# Mutational analysis of a minibinder against a DUF2442 domain-containing protein

The target is a DUF2442 domain-containing protein from a Betaproteobacteria bacterium.

Target sequence: MSEQNEIKLTEEMLAKAAAAGEKELERPRAIAVRYNAERVRLVIALVSGAMLDIPLPMTERLANASERERSVMALAPFGLGTHWPLIDEDLYVPRLVERYTASVIGLAAS

Starting binder sequence: MIKVKELDAEVRPVKEEPDAVEVIVKEEVKEDPLVVVVYDKETGERSAALAYKIGKNRYVAQLPLGDYYRVFKIE

Predicted starting complex, target first:
Amino acid sequence: MSEQNEIKLTEEMLAKAAAAGEKELERPRAIAVRYNAERVRLVIALVSGAMLDIPLPMTERLANASERERSVMALAPFGLGTHWPLIDEDLYVPRLVERYTASVIGLAAS
Amino acid sequence: MIKVKELDAEVRPVKEEPDAVEVIVKEEVKEDPLVVVVYDKETGERSAALAYKIGKNRYVAQLPLGDYYRVFKIE
């Protein structure tokens, strides 16, 4: 366990962190999410204007969740995460977009 | 003037993303983003990034793996 070095968060380190953070916010972020129970799909509207309609990712918690539990969703403040409060599950939106895009255009399969 | 407070958190790698870490705070906080600092014991290098909330207690930051991490909220 390192010593406390709270006075050593230099302004330069914070500036670099903020710059990296700005680039993170340029990644795909959601402005809306919903669950289509009829087709078992996750629908994500992105800041870019694009819309993703993908199979619900079947994590252990989502696979075992009821229809109601899957349908109650919240979006993280910056839209980088989609959260299911009733089962305490969350997914990282840029990763979802990356996997979907690779699947659609065949980059990972070629 | 920026005031920070250190949080008790676990930091884990993100599966299949070598330059990303998952930050899990022990007690939920309102702040988003958080600041994460990574330390490399062998080189003495320190790096920092913002960790953005993706769920109740979980955040993601773009940081390489290192020897240990410190997590802060901005007050």

All structures and effects on binding described here are predicted by computation; none is measured in the laboratory.

## 1. Positions 32, 52 and 58

Mutating binder aspartate 32 to tryptophan, tyrosine 52 to lysine and arginine 58 to serine gives a variant that ranks far worse than the starting design, which remains the reference. Originally, Asp32 touches target Phe78 and Arg58 forms a salt bridge with target Asp90. Tyr52 hydrogen-bonds to the backbone of target Gly21 and nestles among Gly21, Glu24, Leu25, Phe78 and Leu80. The variant cannot be reliably placed on the target, and the three mutations' effects cannot be separated.

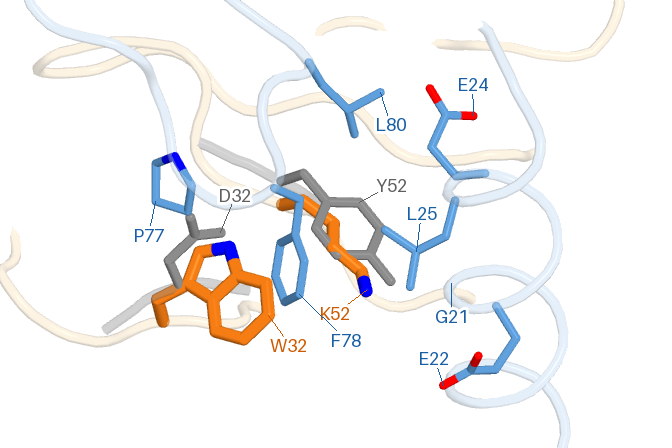
Tyrosine 52 to lysine and aspartate 32 to tryptophan near target Gly21, Leu25 and Phe78, with old side chains gray, new ones orange and target residues blue. In every panel, a dashed line is a polar contact in that particular model; the text goes by what most predictions agree on, which may be fewer bonds.

## 2. Position 60

Changing valine 60 to arginine is predicted to strengthen binding, and this variant becomes the reference. Both side chains reach from a binder strand to target Tyr92, but arginine's longer chain may cover the aromatic ring better. The gain comes despite nearby positive charges on target Arg27 and Arg95, and the loss of binder Gln62's hydrogen bond to Tyr92. A close approach between the negative charges of binder Glu17 and target Glu98 also disappears, which may help.

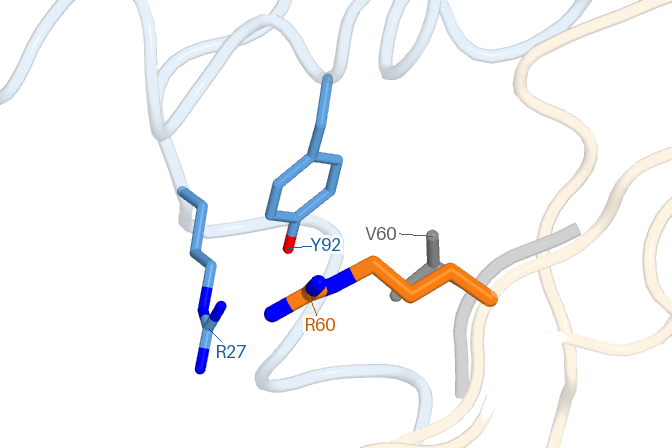
Valine 60 to arginine beside target Arg27 and Tyr92.

## 3. Positions 56 and 72

Together, lysine 56 to methionine and phenylalanine 72 to tryptophan are predicted to boost binding, and both are carried forward. In a binder loop, Lys56 only grazes target His83 and Asp88, whereas Met56 packs against His83. On a strand, Trp72 keeps phenylalanine's contact with target Leu9 while offering a larger ring. Better nonpolar packing at either site could account for the gain.

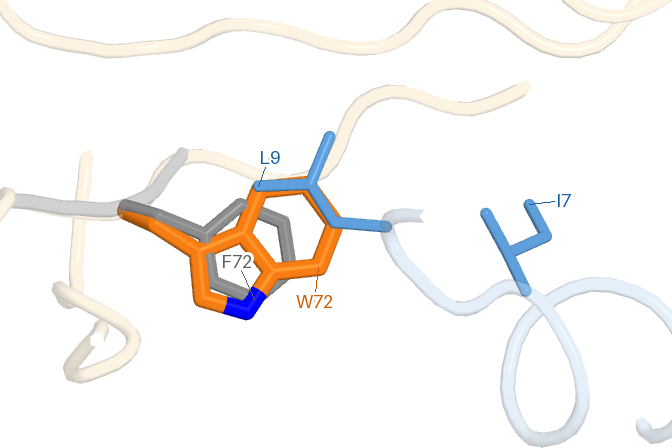
Phenylalanine 72 to tryptophan beside target Ile7 and Leu9.

## 4. Positions 53 and 70

The variant with lysine 53 to proline and arginine 70 to lysine ranks worse and is set aside. Pro53 retains the contact with target Pro77 and adds Phe78, but binder Asp32 loses both, and binder Ile54 leaves target Tyr92. Arg70 hydrogen-bonds to the target backbone at Gln4, Asn5 and Ile7; Lys70 touches all three but lacks the bond to Asn5. Either strand mutation could be responsible.

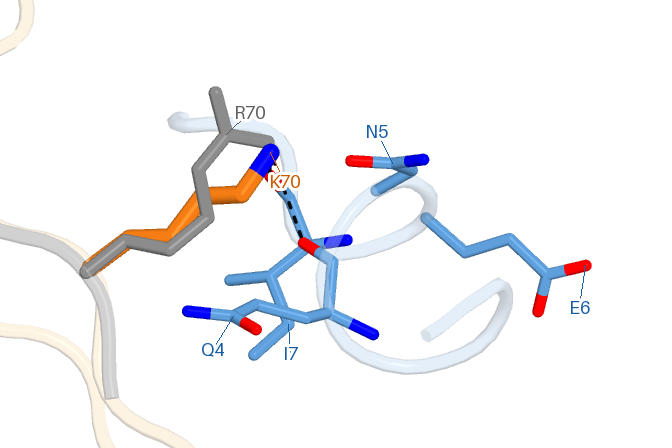
Arginine 70 to lysine near target Gln4, Asn5 and Ile7.

## 5. Position 70

On its own, arginine 70 to lysine leaves predicted binding about the same, so the reference stands. Lysine here bonds to the backbone of target Gln4 and Asn5 and rests against Asn5 and Ile7, suggesting that either long hydrogen-bond donor serves. This implicates Pro53 in the preceding loss, perhaps because proline lacks the backbone amide hydrogen used in strand pairing.

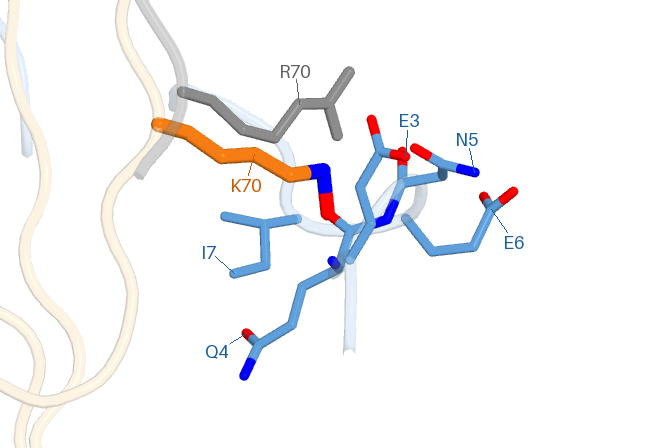
Arginine 70 to lysine alongside the target segment from Glu3 to Ile7.

## 6. Position 48

Mutating alanine 48 to proline makes little difference to the ranking and is not adopted here. Ala48, on a binder strand, touches target Met13; proline extends this contact along the helix to Lys16 and Ala17. Proline is thus tolerated at this strand position, although the extra contacts bring no evident benefit.

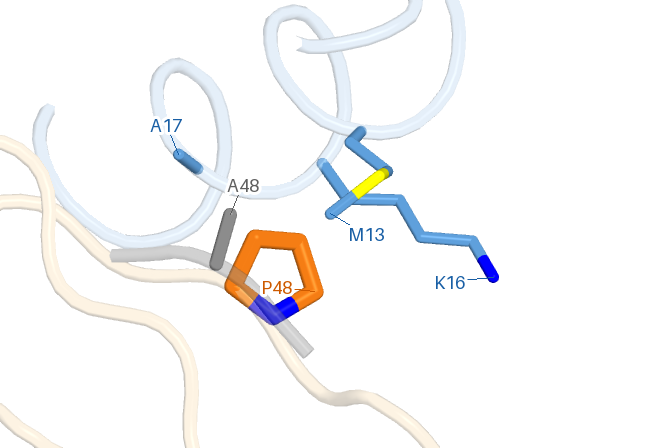
Alanine 48 to proline against target Met13, Lys16 and Ala17.

## 7. Position 60

Arginine 60 to glycine is predicted to weaken binding, and the reference keeps its arginine. Without a side chain, this position loses its packing against target Tyr92 and makes no lasting contact. Relief from the like charge of target Arg27 apparently does not compensate. Glycine's flexibility may also loosen the binder strand.

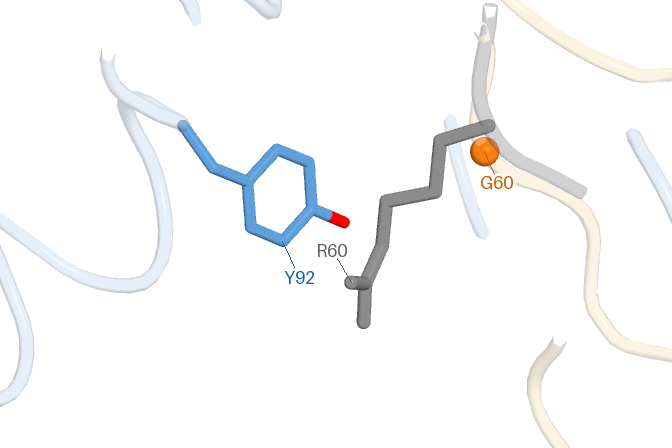
Arginine 60 to glycine opposite target Tyr92.

## 8. Position 17

With glutamate 17 to tyrosine, the binder ranks about level with the reference, which is retained. This loop residue exchanges a salt bridge with target Arg95 for packing against it and hydrogen bonds to Arg95 and Glu98. Elsewhere, binder Met56 reaches target Pro85 while binder Ile54 loses target Tyr92. The gains and losses appear to cancel.

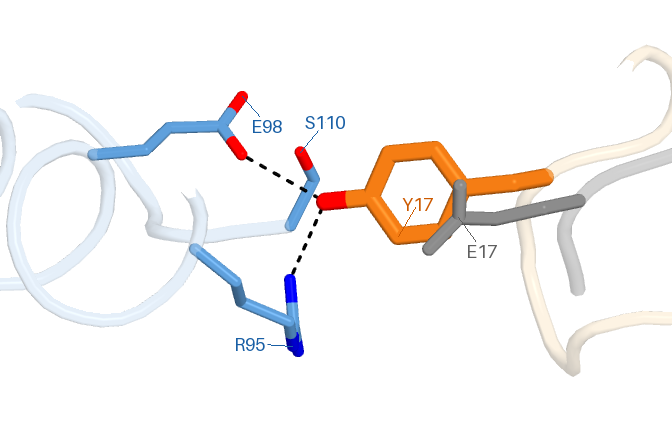
Glutamate 17 to tyrosine near target Arg95, Glu98 and Ser110.

## 9. Positions 48, 50 and 70

Combining alanine 48 to proline, leucine 50 to tyrosine and arginine 70 to lysine is predicted to strengthen binding, and all three enter the reference. Pro48 adds target Lys16 to its Met13 contact, while Lys70 keeps a backbone bond only to target Ile7. Like leucine, Tyr50 projects from a strand onto target Ala17, Ala18 and Gly21. These small residues leave a flat helical face that may suit a broad ring. Since the other two mutations are individually neutral, Tyr50 is a plausible contributor, but it is not tested alone and the gain may need the combination.

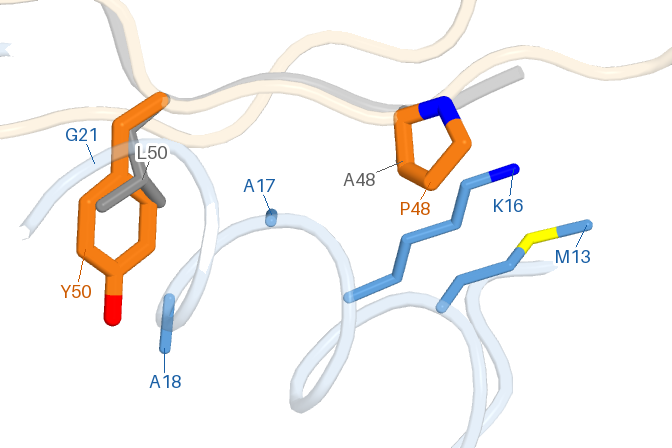
Leucine 50 to tyrosine and alanine 48 to proline along target Met13, Lys16, Ala17, Ala18 and Gly21.

## 10. Positions 54 and 72

Isoleucine 54 to leucine with tryptophan 72 to glycine ranks about the same, and neither is kept. Leu54 preserves the loop's contacts with target Gly81, Asp90 and Tyr92 and adds Leu80. Gly72 loses target Leu9 and merely brushes Ile7. The binder also shifts: its Val35 and Val37 lose nonpolar contacts, while its Met1 meets target Lys8, Leu9 and Thr10. The new contacts may mask a cost of removing the tryptophan.

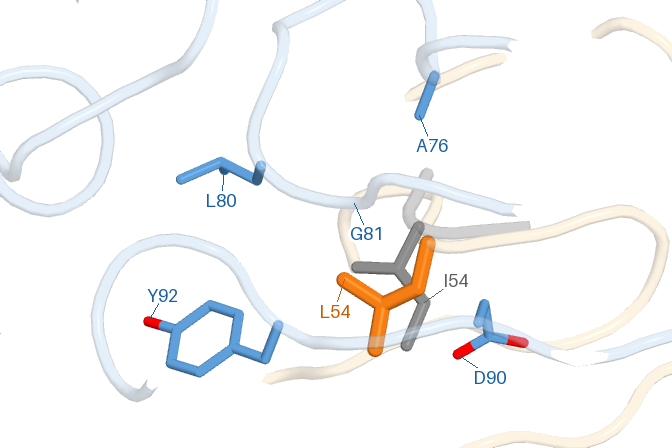
Isoleucine 54 to leucine among target Leu80, Gly81, Asp90 and Tyr92.

## 11. Positions 49 and 54

Alanine 49 to proline together with isoleucine 54 to glutamate is predicted to diminish binding greatly, leaving the reference in place. No dependable bound arrangement emerges, so explanations are tentative. Ile54 lies against target Gly81, Asp90 and Tyr92, where glutamate would bring one negative charge beside another. Ala49 hardly touches target Ala17, but a second consecutive proline could distort the strand carrying binder Tyr50 and Tyr52.

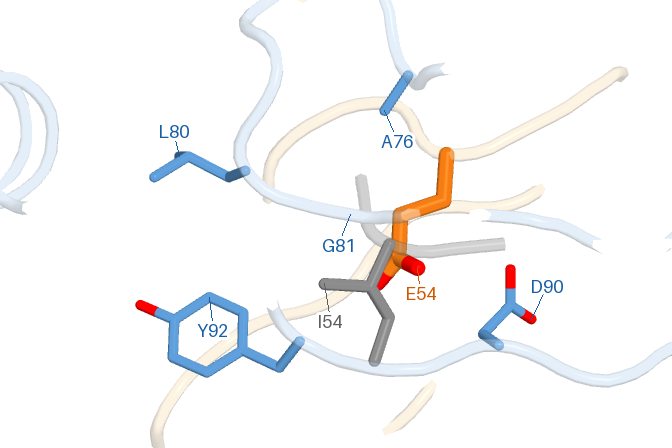
Isoleucine 54 to glutamate near target Gly81, Asp90 and Tyr92.

## 12. Positions 52, 53 and 68

A variant carrying tyrosine 52 to arginine, lysine 53 to arginine and tyrosine 68 to isoleucine ranks far worse and is discarded. Arg52 keeps the backbone bond to target Gly21 and gains a salt bridge with Glu24, but stops packing against Gly21 and Phe78. Binder Asp32 and Pro33 also lose Phe78. Arg53 still touches target Pro77, and Ile68 trades target Glu3 for Ile7 while keeping Gln4. New salt bridges, including one from binder Arg58 to target Asp88, seem unable to replace the lost packing, though no mutation is isolated.

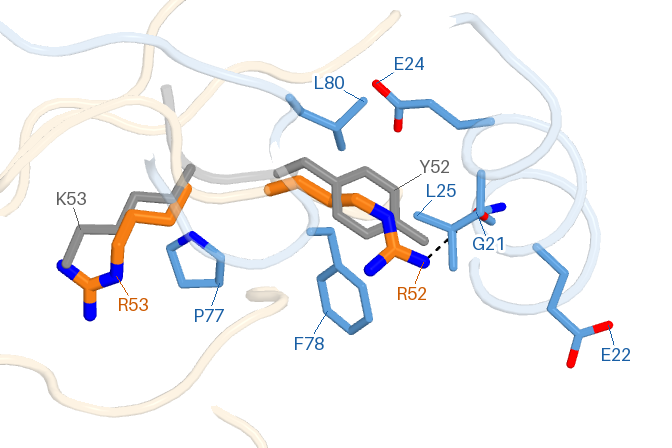
Tyrosine 52 to arginine and lysine 53 to arginine near target Gly21, Glu24, Pro77 and Phe78.

## 13. Positions 32, 52 and 56

Changing aspartate 32 to glutamate, tyrosine 52 to leucine and methionine 56 to phenylalanine is predicted to weaken binding sharply, so the reference holds. Leu52 still meets target Glu24, Leu25 and Leu80, but loses Phe78 and Gly21, including the hydrogen bond. Glu32 keeps target Phe78 but not Pro77, Phe56 only skims target His83, and binder Pro33 again parts from Phe78. Hydrophobicity alone may be insufficient at position 52, although the other mutations could contribute.

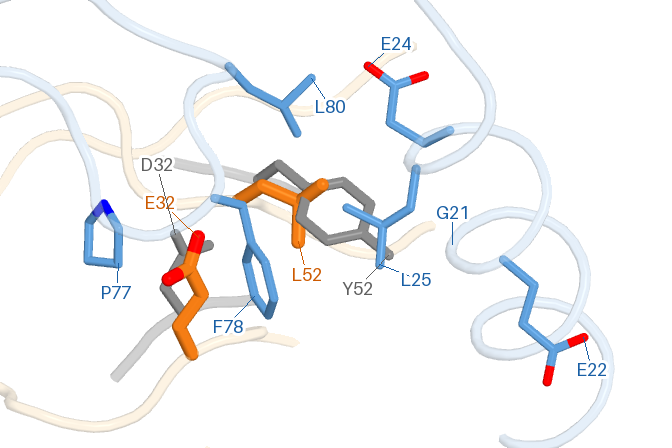
Tyrosine 52 to leucine and aspartate 32 to glutamate near target Gly21, Leu25, Phe78 and Leu80.

## 14. Positions 33 and 49

Proline 33 to serine paired with alanine 49 to valine ranks far worse and is not carried forward. Ser33 still touches target Phe78, and Val49 packs against target Ala20. Binder Tyr50 gains a backbone hydrogen bond with target Ala17 but leaves Gly21, while binder Ile54 loses target Asp90. These mixed changes do not readily explain so large a drop. Serine may relax the loop, or valine may alter how the strand sits against the helix.

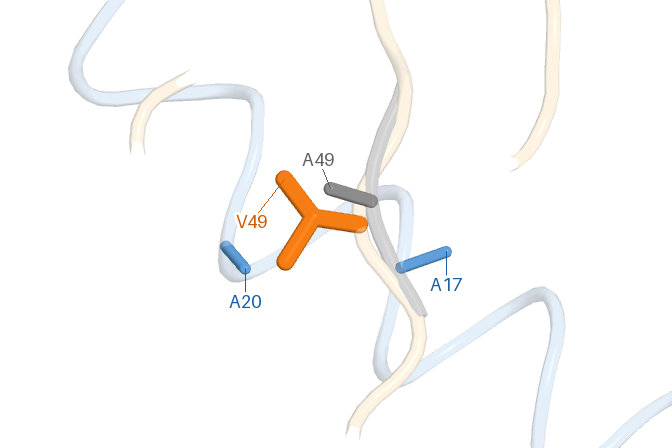
Alanine 49 to valine beside target Ala17 and Ala20.

## 15. Positions 32, 49 and 56

After mutation of aspartate 32 to glycine, alanine 49 to serine and methionine 56 to leucine, predicted binding is essentially unchanged, and the reference stays. Gly32 gives up target Pro77 and Phe78, although binder Glu31 picks up Pro77. Ser49 and Leu56 make only glancing contacts, like the residues they replace in this reference. The Asp32 side chain therefore looks dispensable, and position 49 accepts another small residue.

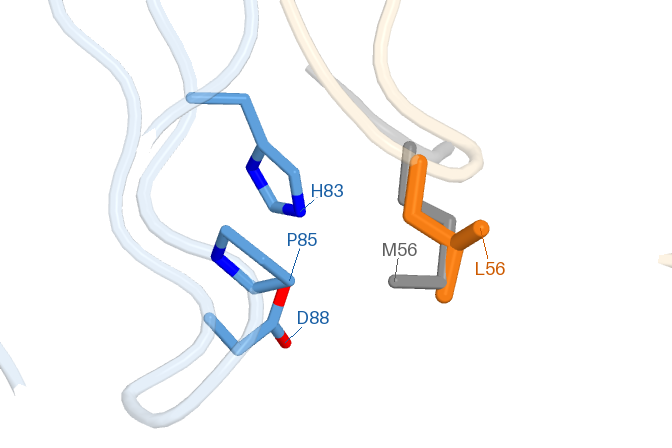
Methionine 56 to leucine near target His83, Pro85 and Asp88.

## 16. Positions 32 and 60

Aspartate 32 to phenylalanine with arginine 60 to methionine ranks on a par with the reference and does not replace it. Phe32 holds target Pro77 but loses Phe78. Met60 packs against target Tyr92 as arginine does; binder Gln62 regains its hydrogen bond to that tyrosine, while binder Ile54 loses contact with it. Taken with the valine and glycine results, this suggests that length matters more than charge at position 60.

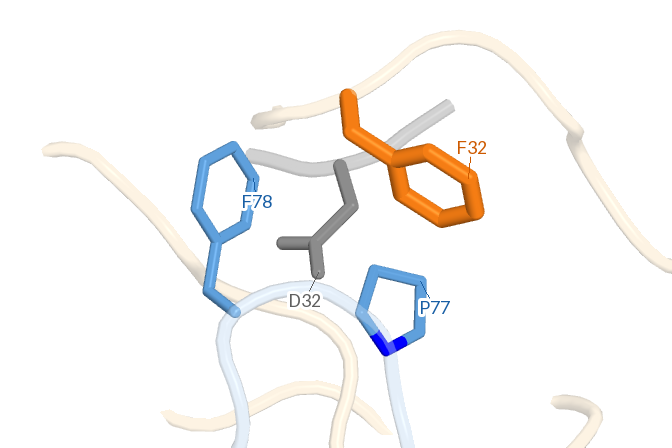
Aspartate 32 to phenylalanine beside target Pro77 and Phe78.

## 17. Positions 52, 69 and 72

Tyrosine 52 to glutamine, tyrosine 69 to tryptophan and tryptophan 72 to tyrosine are jointly predicted to diminish binding severely, and none is kept. Gln52 preserves the backbone bond to target Gly21 but packs only against Leu80, and binder Pro33 loses target Phe78. Trp69 drops faint contacts with target Gln4 and Ile7, while Tyr72 stays on target Leu9. Lost packing at position 52 is a likely cause, though the other mutations cannot be excluded.

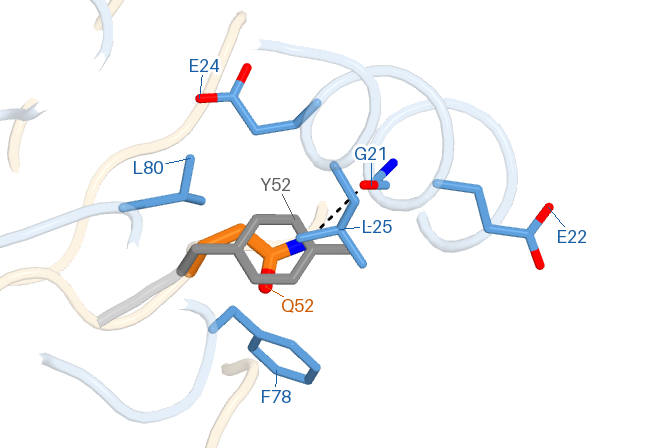
Tyrosine 52 to glutamine among target Gly21, Glu24, Leu25, Phe78 and Leu80.

## The resulting design and the target's preferences

The best design is variant 9, which ranks far better than the start. It carries alanine 48 to proline, leucine 50 to tyrosine, lysine 56 to methionine, valine 60 to arginine, arginine 70 to lysine and phenylalanine 72 to tryptophan.

Final binder sequence: MIKVKELDAEVRPVKEEPDAVEVIVKEEVKEDPLVVVVYDKETGERSPAYAYKIGMNRYRAQLPLGDYYKVWKIE

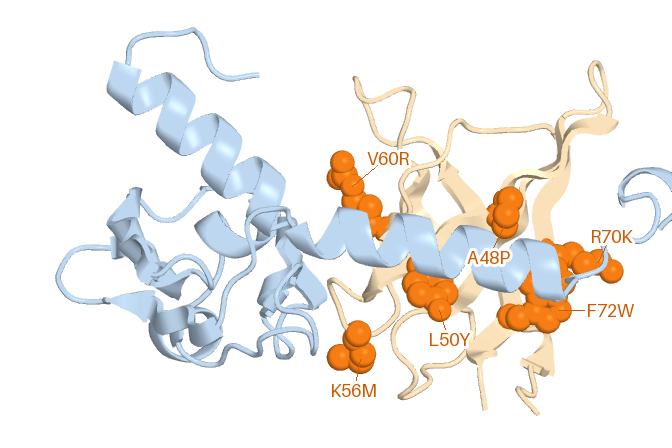
The final complex, with the target pale blue, the binder pale orange and side chains that differ from the start as orange spheres.

The predictions favor a binder sheet that lays aromatic side chains against the target helix around Gly21. Binder Tyr50 covers the helix's small residues, while Tyr52 combines a backbone hydrogen bond with packing that extends to target Phe78 and Leu80. Near target Tyr92, the binder is best served by a long side chain at position 60 and isoleucine or leucine at 54, with its Arg58 pairing with target Asp90. Toward the target's amino terminus, arginine or lysine at binder position 70 bonds to the backbone, and binder Val4, Val35, Val37 and Trp72 cover target Ile7, Leu9 and Met13. Binder positions 17, 32 and 56 tolerate some variation.

The predictions disfavor glycine at binder position 60 and probably proline at 53. Every variant replacing Tyr52 ranks far worse, as do those with glutamate at 54, proline or valine at 49, or serine at 33. Those mutations occur only in combinations, so their individual costs are uncertain, but the favored pattern keeps Tyr52 and Pro33, a small residue at 49 and a nonpolar one at 54.